Antibody Fv variants against a PAAR domain-containing protein

The target, a PAAR domain-containing protein from Gammaproteobacteria: MRTIIQGKKVILVGDTTTTGGKVLSGSPLANQTQALARKGDPVFCPACKATGMISEGSTLANIAGVEIALEGHKVTCGCPDGCKLVASA

The starting Fv: VH: QVQLVQSGAEVKKPGASVKVSCKASGYTFTNYEIHWVRQAPGQGLEWVGWIHPKDGVAFYAQKFRGRVTMTRDTSISTAYMELSRLRSDDTAVYYCARGPVRGLEELTGFDPWGRGTLVTVSS VL: QAVLTQPPSVSGAPGQRVTISCTGSSSNDFEEVDVHWYQQLPGTAPKLLIYENNKRPSGVPDRFSGSKSGTSASLAITGLQAEDEADYYCQSNVITSPGTVFGGGTQLTVL

Modelled complex:
């Protein structure tokens, strides 16, 4: 079961984006079986053929001083309408 | 008519900092990444990093992390690159270039480029 | 980080065809990104020559063309002219980070 923070699911490596992107890495410290994404983590975007960066994070929760990424948080990439994180079920 | 106009050449001593400007015109500044690329004398192109002017988010090549800061002022459509703790091997021409559209367009390469700013680091 | 390998130099006579290769270090990653090419005339800034593997910007003659297959991309110049004497760089995005990389550059000499 995914952890929920501020009413939103946390983001794990392998989760997607609204443009079909894929979260590439995260912190192993919060979940030993799956790495948890944080602000600054890379997200590949197949629409842009480029890797973007998670640019939004939780104001309440962090790992090692870096904000945890949540579903609906922004990815800065080359897509025209921006790119938002999607938590896979 | 899209153009990037860079600040003039600079001469610096080792240990100093330099801040290069890149003023954009002829397009919507906040829609495009600005990339910085340098070229040491007689050498190839070396990517330094990018900034997205809409939100100020920047990403730097590993080699420059801790020494480079990229910023922008959207009110005057200008991007900046500051490089600190300069060394003699930082002597190079520093280019700004307009990167891909936020989204997809025919301009997914770097176009246009500024004319470059020569930074010379010597004692 | 990803590496793009180009020959250091190529040469050809006027009217001939030359090619410049750009080889990626990983075929799977290289297939996921586009390759772009830049021409840098002596003493000038680079200029976009080919984007998205094989597309020409307005104003670039059709004697310049690009292709990409497997781990390799190629810039071809036909009808070689004296003014084509320049340095040529390939460039692609890196998949594993928000970065990009240039090839080492190829100096074209027209004989």
């Amino acid at each position: 079961m995914r952890t929920i923070i501020q009413g939103k699911k946390v983001i794990l490596v392998g989760d997607t984006t609204t443009t079909g992107g894929k979260v590439l890495s995260g912190s192993p410290l919060a979940n030993q079986t799956q790495a948890l994404a944080r602000k600054g983590d890379p997200v590949f975007c197949p629409a842009c053929k480029a890797t973007g960066m998670i640019s939004e994070g939780s104001t309440l929760a962090n790992i090692a001083g870096v904000e945890i990424a949540l579903e609906g948080h922004k990815v800065t990439c080359g897509c025209p309408d921006g790119c938002k994180l999607v938590a896979s079920a | 008519q899209v153009q990037l106009v860079q600040s003039g050449a600079e001469v610096k001593k080792p240990g100093a900092s330099v801040k290069v400007s890149c003023k954009a015109s002829g397009y919507t500044f906040t829609n495009y990444e600005i990339h910085w690329v340098r070229q040491a004398p007689g050498q190839g192109l070396e990517w330094v990093g990018w900034i997205h002017p809409k939100d100020g988010v920047a990403f730097y090549a590993q080699k420059f992390r801790g020494r480079v800061t990229m910023t922008r002022d959207t009110s005057i459509s200008t991007a900046y690159m500051e490089l600190s703790r300069l060394r003699s091997d930082d002597t190079a021409v520093y280019y700004c270039a307009r990167g891909p559209v936020r989204g997809l367009e025919e301009l997914t390469g770097f176009d246009p480029w500024g004319r470059g700013t020569l930074v010379t680091v010597s004692s | 980080q990803a590496v793009l390998t180009q020959p250091p130099s190529v040469s050809g006579a006027p009217g001939q065809r030359v090619t410049i290769s750009c080889t990626g270090s990983s075929s799977n990653d290289f297939e996921e990104v586009d390759v772009h090419w830049y021409q840098q005339l002596p003493g000038t800034a680079p200029k976009l020559l080919i984007y998205e593997n094989n597309k020409r910007p307005s104003g670039v003659p059709d004697r310049f063309s690009g292709s990409k297959s497997g781990t390799s991309a190629s810039l071809a110049i036909t009808g070689l002219q004296a003014e084509d004497e320049a340095d040529y760089y390939c460039q692609s995005n890196v998949i594993t980070s928000p970065g990009t990389v240039f090839g080492g550059g190829t100096q074209l000499t027209v004989l």

The site combined strands and loops. The starting light chain met target Phe44 and the stretch from Lys49 to Gly52, while the heavy chain covered target Met53, Thr76 and Cys79. Binder residues are marked heavy or light, all others belong to the target, and numbering is sequential along each chain. All structures and outcomes came from comparing computed models, not from measurement.

Light Val94Asn, in CDR-L3, improved the modelled interface and was kept. Both residues hydrogen-bonded to Thr51 through their own backbone, but light Glu32 and Val33 now rested against Phe44. The polar side chain may have acted indirectly, by settling the neighbouring CDR-L1 loop.

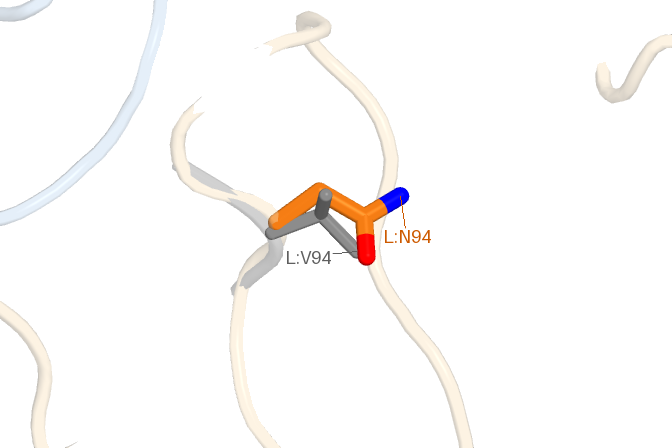
Light Val94Asn, with the old side chain gray and the new one orange; target residues, blue in other close-ups, are too distant to appear. These views use one predicted model apiece and draw its polar contacts as dashes; the text counts only contacts that most of the models share.

With light Asn93Met, the modelled interface deteriorated sharply. The asparagine had hydrogen-bonded to the Lys49 backbone and lain against Ala50. Methionine lacks the amide for such a bond, but the variant could not be placed reliably on the target, so its contacts are unknown.

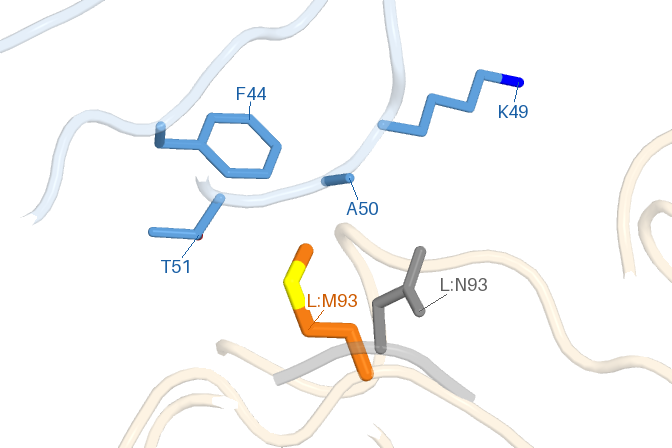
Light Asn93Met laid onto the earlier design's pose, beside target Phe44, Lys49, Ala50 and Thr51.

Heavy Glu33Gln, in CDR-H1, improved the modelled interface and joined the running best. The glutamate had only grazed Cys77 and Gly78, whereas glutamine hydrogen-bonded to the Cys77 backbone and packed against Gly78. An amide can donate a hydrogen bond to a backbone carbonyl and a carboxylate cannot, which probably explains the gain. Heavy His52 also bonded to the Cys79 backbone and, with heavy Asn31, met Pro80, although heavy Lys54 lost its bond to the Pro80 backbone and light Glu32 and Val33 left Phe44.

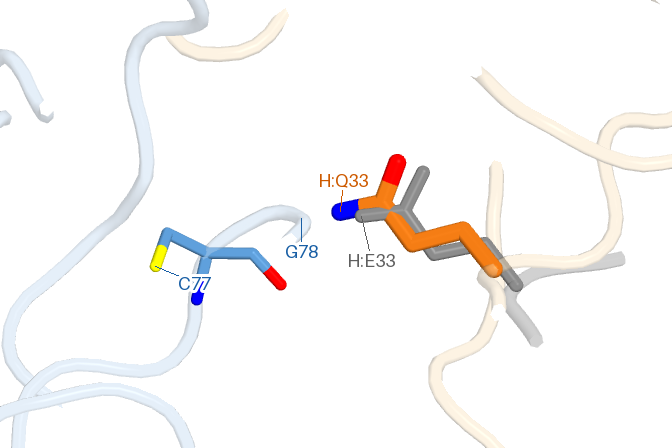
Heavy Glu33Gln with target Cys77 and Gly78.

At the same position, heavy Gln33Thr made the modelled interface deteriorate. Threonine hardly reached Cys77 and Gly78, and the backbone bond was gone. Polarity alone seemed insufficient without glutamine's length.

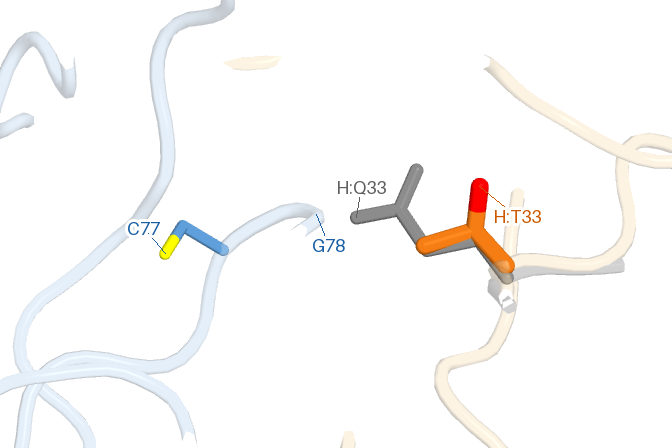
Heavy Gln33Thr with target Cys77 and Gly78.

Heavy Asn31Leu, Trp50Tyr and His52Gln were tried together, and the modelled interface deteriorated greatly. The leucine lost the contact with Pro80 and the tyrosine the one with Thr76, while the glutamine merely brushed Thr76 and Cys77, without histidine's bond to Cys79. The binder shifted, heavy Gln33 let go of Cys77 and Gly78, and heavy Lys54 lost a salt bridge to Asp81. No single change could be blamed.

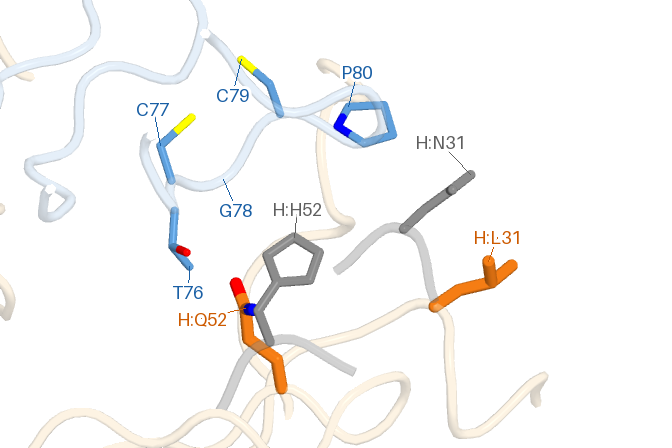
Heavy His52Gln and Asn31Leu with target Thr76 through Pro80.

Light Pro98His, in CDR-L3, caused a large deterioration of the modelled interface. Proline had sat against Thr51 and Gly52, and no dependable placement emerged with histidine. The bigger ring may not have fitted, or the loop may have needed proline's rigidity.

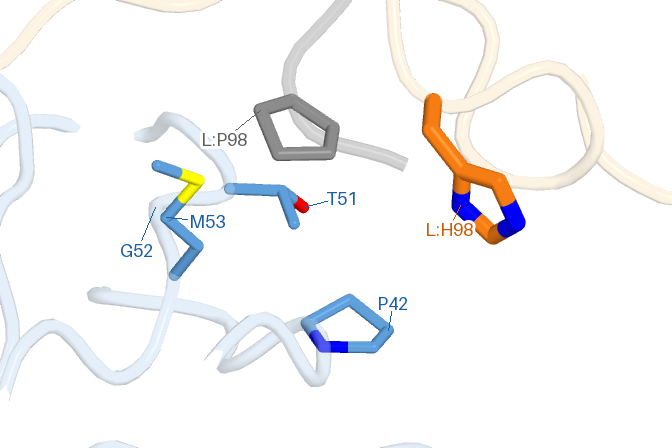
Light Pro98His laid onto the earlier design's pose, beside target Pro42, Thr51, Gly52 and Met53.

Heavy His52Met, in CDR-H2, left the modelled interface about the same and was not adopted. Methionine stayed on Thr76 but gave up Pro80 and the bond to the Cys79 backbone. New contacts, including heavy Lys54 on Pro80 and heavy Asp55 on Thr76, may have compensated, so histidine's hydrogen bond appeared replaceable.

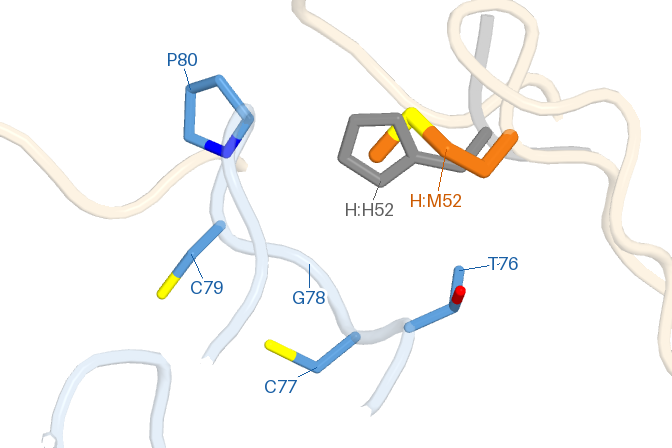
Heavy His52Met with target Thr76 through Pro80.

The variant combining heavy Asn31Val with the CDR-H3 changes heavy Pro100Arg and Val101Thr improved the modelled interface and became the running best. Heavy Val31 kept the contact with Pro80, and heavy Arg100 found no lasting partner where proline had grazed Gly78. Heavy Thr101, unlike the valine before it, settled against Cys48 and Gly78. Light Glu32 and Val33 returned to Phe44, while heavy Arg102 came near the similarly charged Lys49. The added packing plausibly outweighed that repulsion, but none of the changes was tested alone.

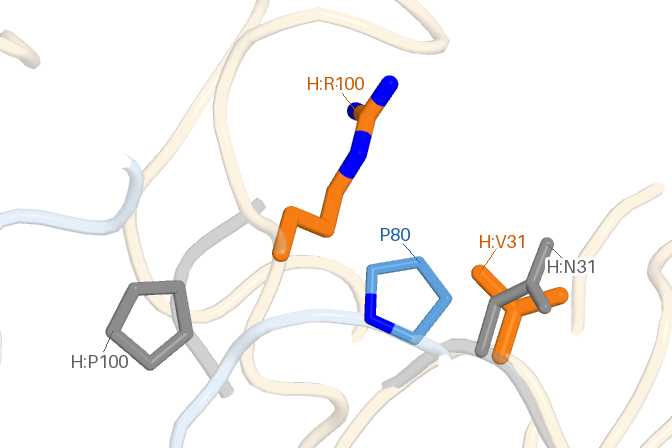
Heavy Asn31Val and Pro100Arg with target Pro80.

After light Asn93Thr, the modelled interface deteriorated. Threonine held neither the Lys49 backbone nor Ala50, perhaps because its branched side chain was too short. A new contact between light Ile95 and Phe44 did not make up the loss.

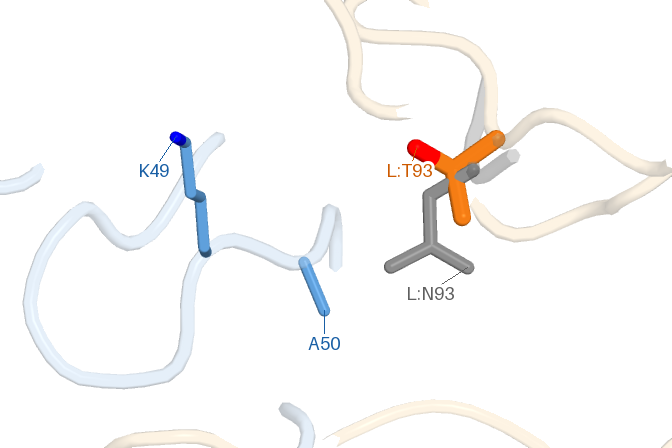
Light Asn93Thr with target Lys49 and Ala50.

Light Asn93Gln also led the modelled interface to deteriorate. Glutamine still touched Ala50 but missed the Lys49 backbone, and light Glu32 and Val33 came off Phe44. The extra methylene probably carried the amide out of bonding position.

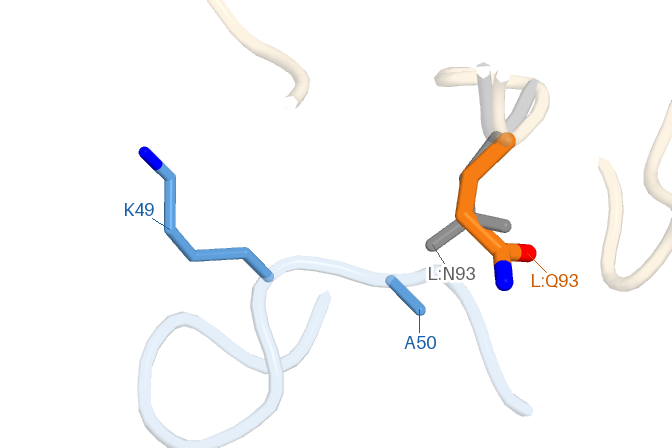
Light Asn93Gln with target Lys49 and Ala50.

When heavy Val31Asn, light Val33Ile and light Asn93Gln were combined, the modelled interface was essentially unchanged, and the running best stood. Heavy Asn31 still met Pro80, while light Ile33 and Glu32 lost Phe44. This time light Gln93 bonded to the Thr51 backbone as well as touching Ala50, and heavy His52 and Arg100 gained bonds to the backbones of Gly78 and Cys48, respectively. These may have offset the cost seen with the glutamine alone.

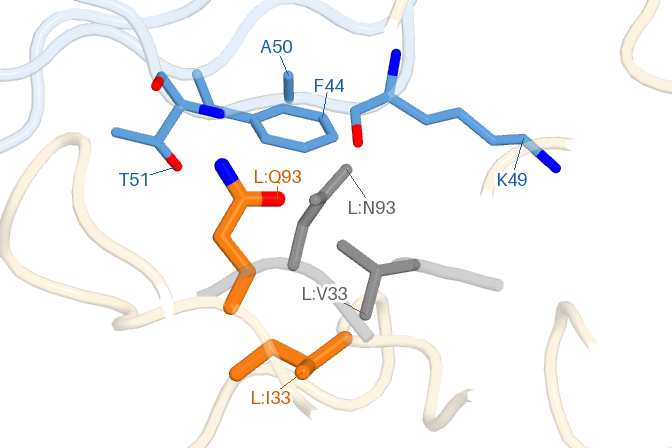
Light Asn93Gln and Val33Ile with target Phe44, Lys49, Ala50 and Thr51.

Heavy His52Asn made the modelled interface deteriorate severely. Like methionine, asparagine kept only Thr76, but here heavy Gln33 also lost Cys77 and Gly78, and heavy Thr101 lost Gly78. The contrast suggests that a larger side chain at this position helped hold its neighbours against the target loop.

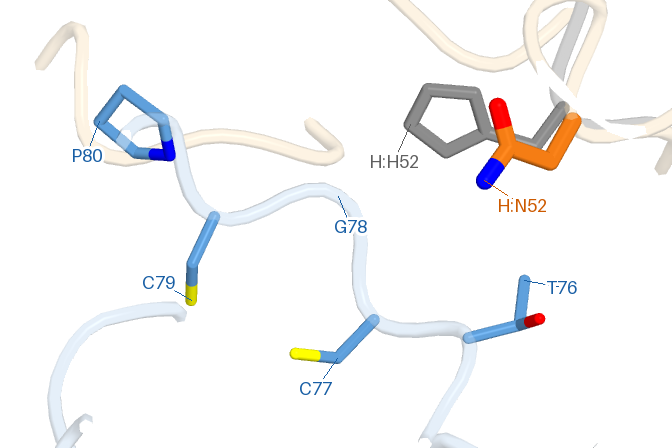
Heavy His52Asn with target Thr76 through Pro80.

Light Asn93Met was tried again on the newer running best, and the modelled interface deteriorated. Methionine lay against Ala50 with no bond to Lys49, and light Glu32 and Val33 left Phe44. Although heavy Thr101 gained a bond to the Gly78 backbone, nonpolar contact apparently could not replace the amide.

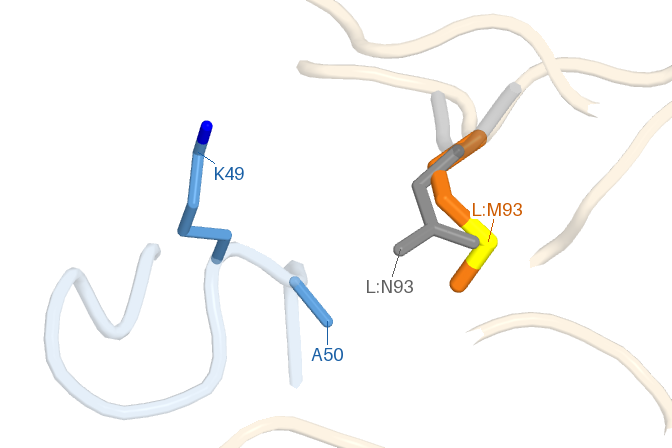
Light Asn93Met with target Lys49 and Ala50.

With light Ser97Tyr, in CDR-L3, the modelled interface deteriorated. Both residues only skimmed Thr51, and the variant added contacts from light Ile95 to Phe44 and light Pro98 to Pro42. The contacts do not explain this result.

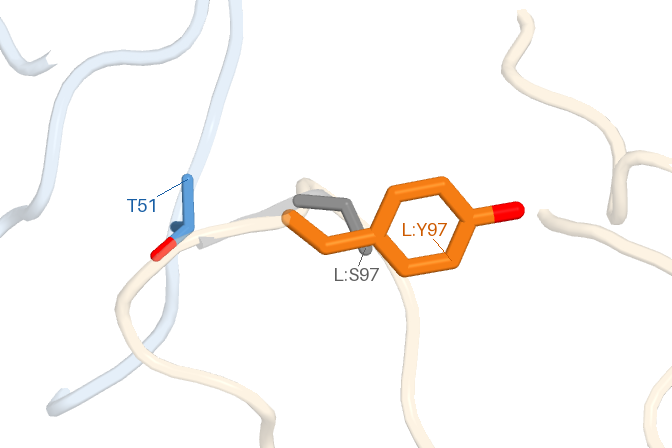
Light Ser97Tyr with target Thr51.

Light Asn93Asp brought a deterioration of the modelled interface. Aspartate has nearly asparagine's shape, but its charged side chain cannot donate a hydrogen bond, a likely reason why it lost the Lys49 backbone and Ala50. Packing on Gly78 and Phe44 was lost too, despite gains such as a salt bridge from light Glu52 to Lys49.

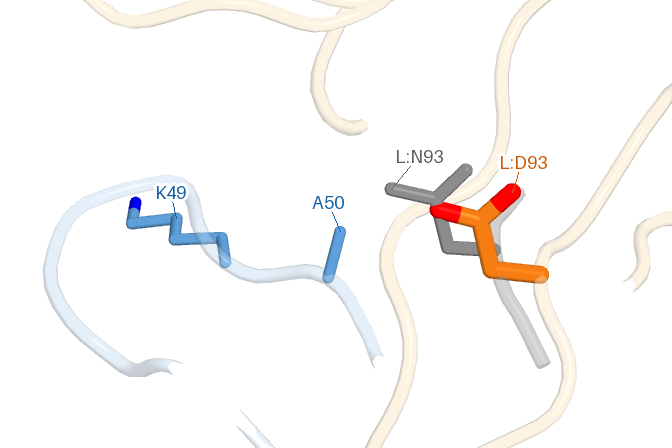
Light Asn93Asp with target Lys49 and Ala50.

Heavy Val57Gln, in CDR-H2, caused the modelled interface to deteriorate. Valine had rested on Thr76, and glutamine reached Met53 and Ser55 as well. The wider contact does not account for the outcome, though partly burying an amide with no bonding partner could have been costly.

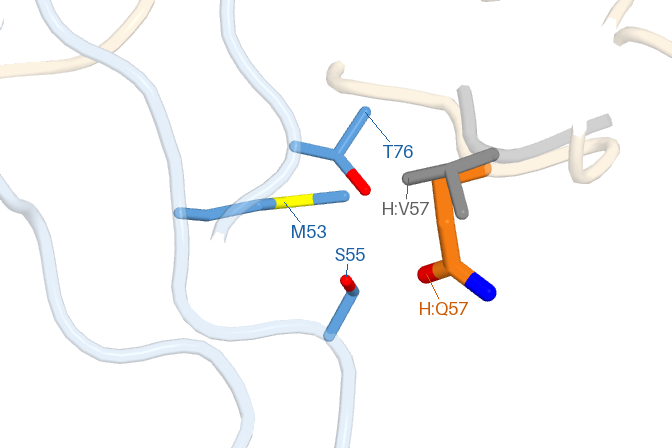
Heavy Val57Gln with target Met53, Ser55 and Thr76.

With heavy Val31Asn, light Val33Ile and light Asn94Val together, the modelled interface held roughly steady, and the changes were not kept. Heavy Asn31 preserved the Pro80 contact, light Ile33 left Phe44 and grazed Lys49, and light Val94 lost the backbone bond to Thr51. The contacts leave unclear why these losses cost so little, but neither heavy Val31 nor light Asn94 seemed essential in this setting.

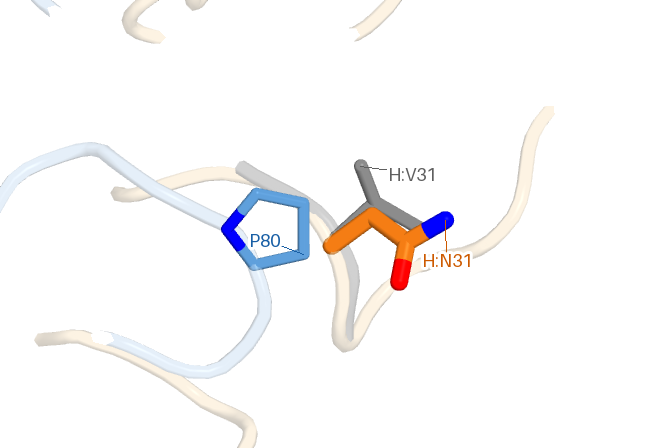
Heavy Val31Asn with target Pro80.

The best design overall carried light Val94Asn and heavy Glu33Gln, Asn31Val, Pro100Arg and Val101Thr. Its modelled interface was greatly improved over the start and was predicted with confidence.

Its sequence: VH: QVQLVQSGAEVKKPGASVKVSCKASGYTFTVYQIHWVRQAPGQGLEWVGWIHPKDGVAFYAQKFRGRVTMTRDTSISTAYMELSRLRSDDTAVYYCARGRTRGLEELTGFDPWGRGTLVTVSS VL: QAVLTQPPSVSGAPGQRVTISCTGSSSNDFEEVDVHWYQQLPGTAPKLLIYENNKRPSGVPDRFSGSKSGTSASLAITGLQAEDEADYYCQSNNITSPGTVFGGGTQLTVL

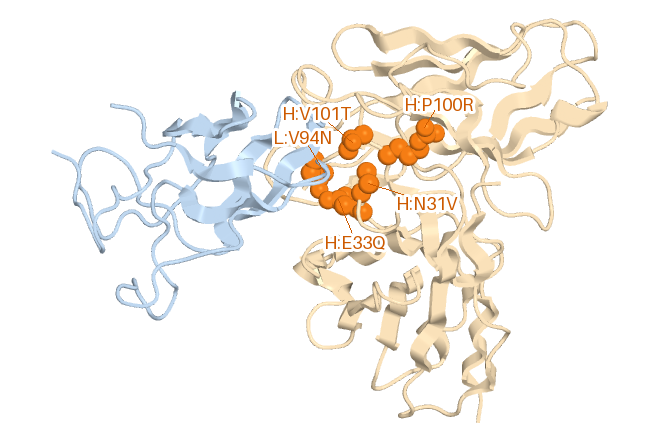
The whole final complex, with the target pale blue, the binder pale orange and the side chains that differ from the start as orange spheres.

The predictions favored a binder that offered well-placed amides to the target's exposed backbone: glutamine at heavy 33 for Cys77, and asparagine at light 93 for Lys49. Around Thr76 and the following loop, they favored histidine or methionine at heavy 52 and a compact valine at heavy 57, alongside heavy Trp50 and Thr101. Light Pro98 suited the surface at Thr51 and Gly52. Heavy Phe59 on Met53 and the salt bridges from light Asp34 to Lys49, heavy Lys54 to Asp81 and heavy Asp55 to Lys74 rounded out the interface, although these residues were never varied. The predictions argued against glutamate or threonine at heavy 33, asparagine at heavy 52, glutamine at heavy 57, replacing light Asn93 on its own, and aromatic rings at light 97 or 98.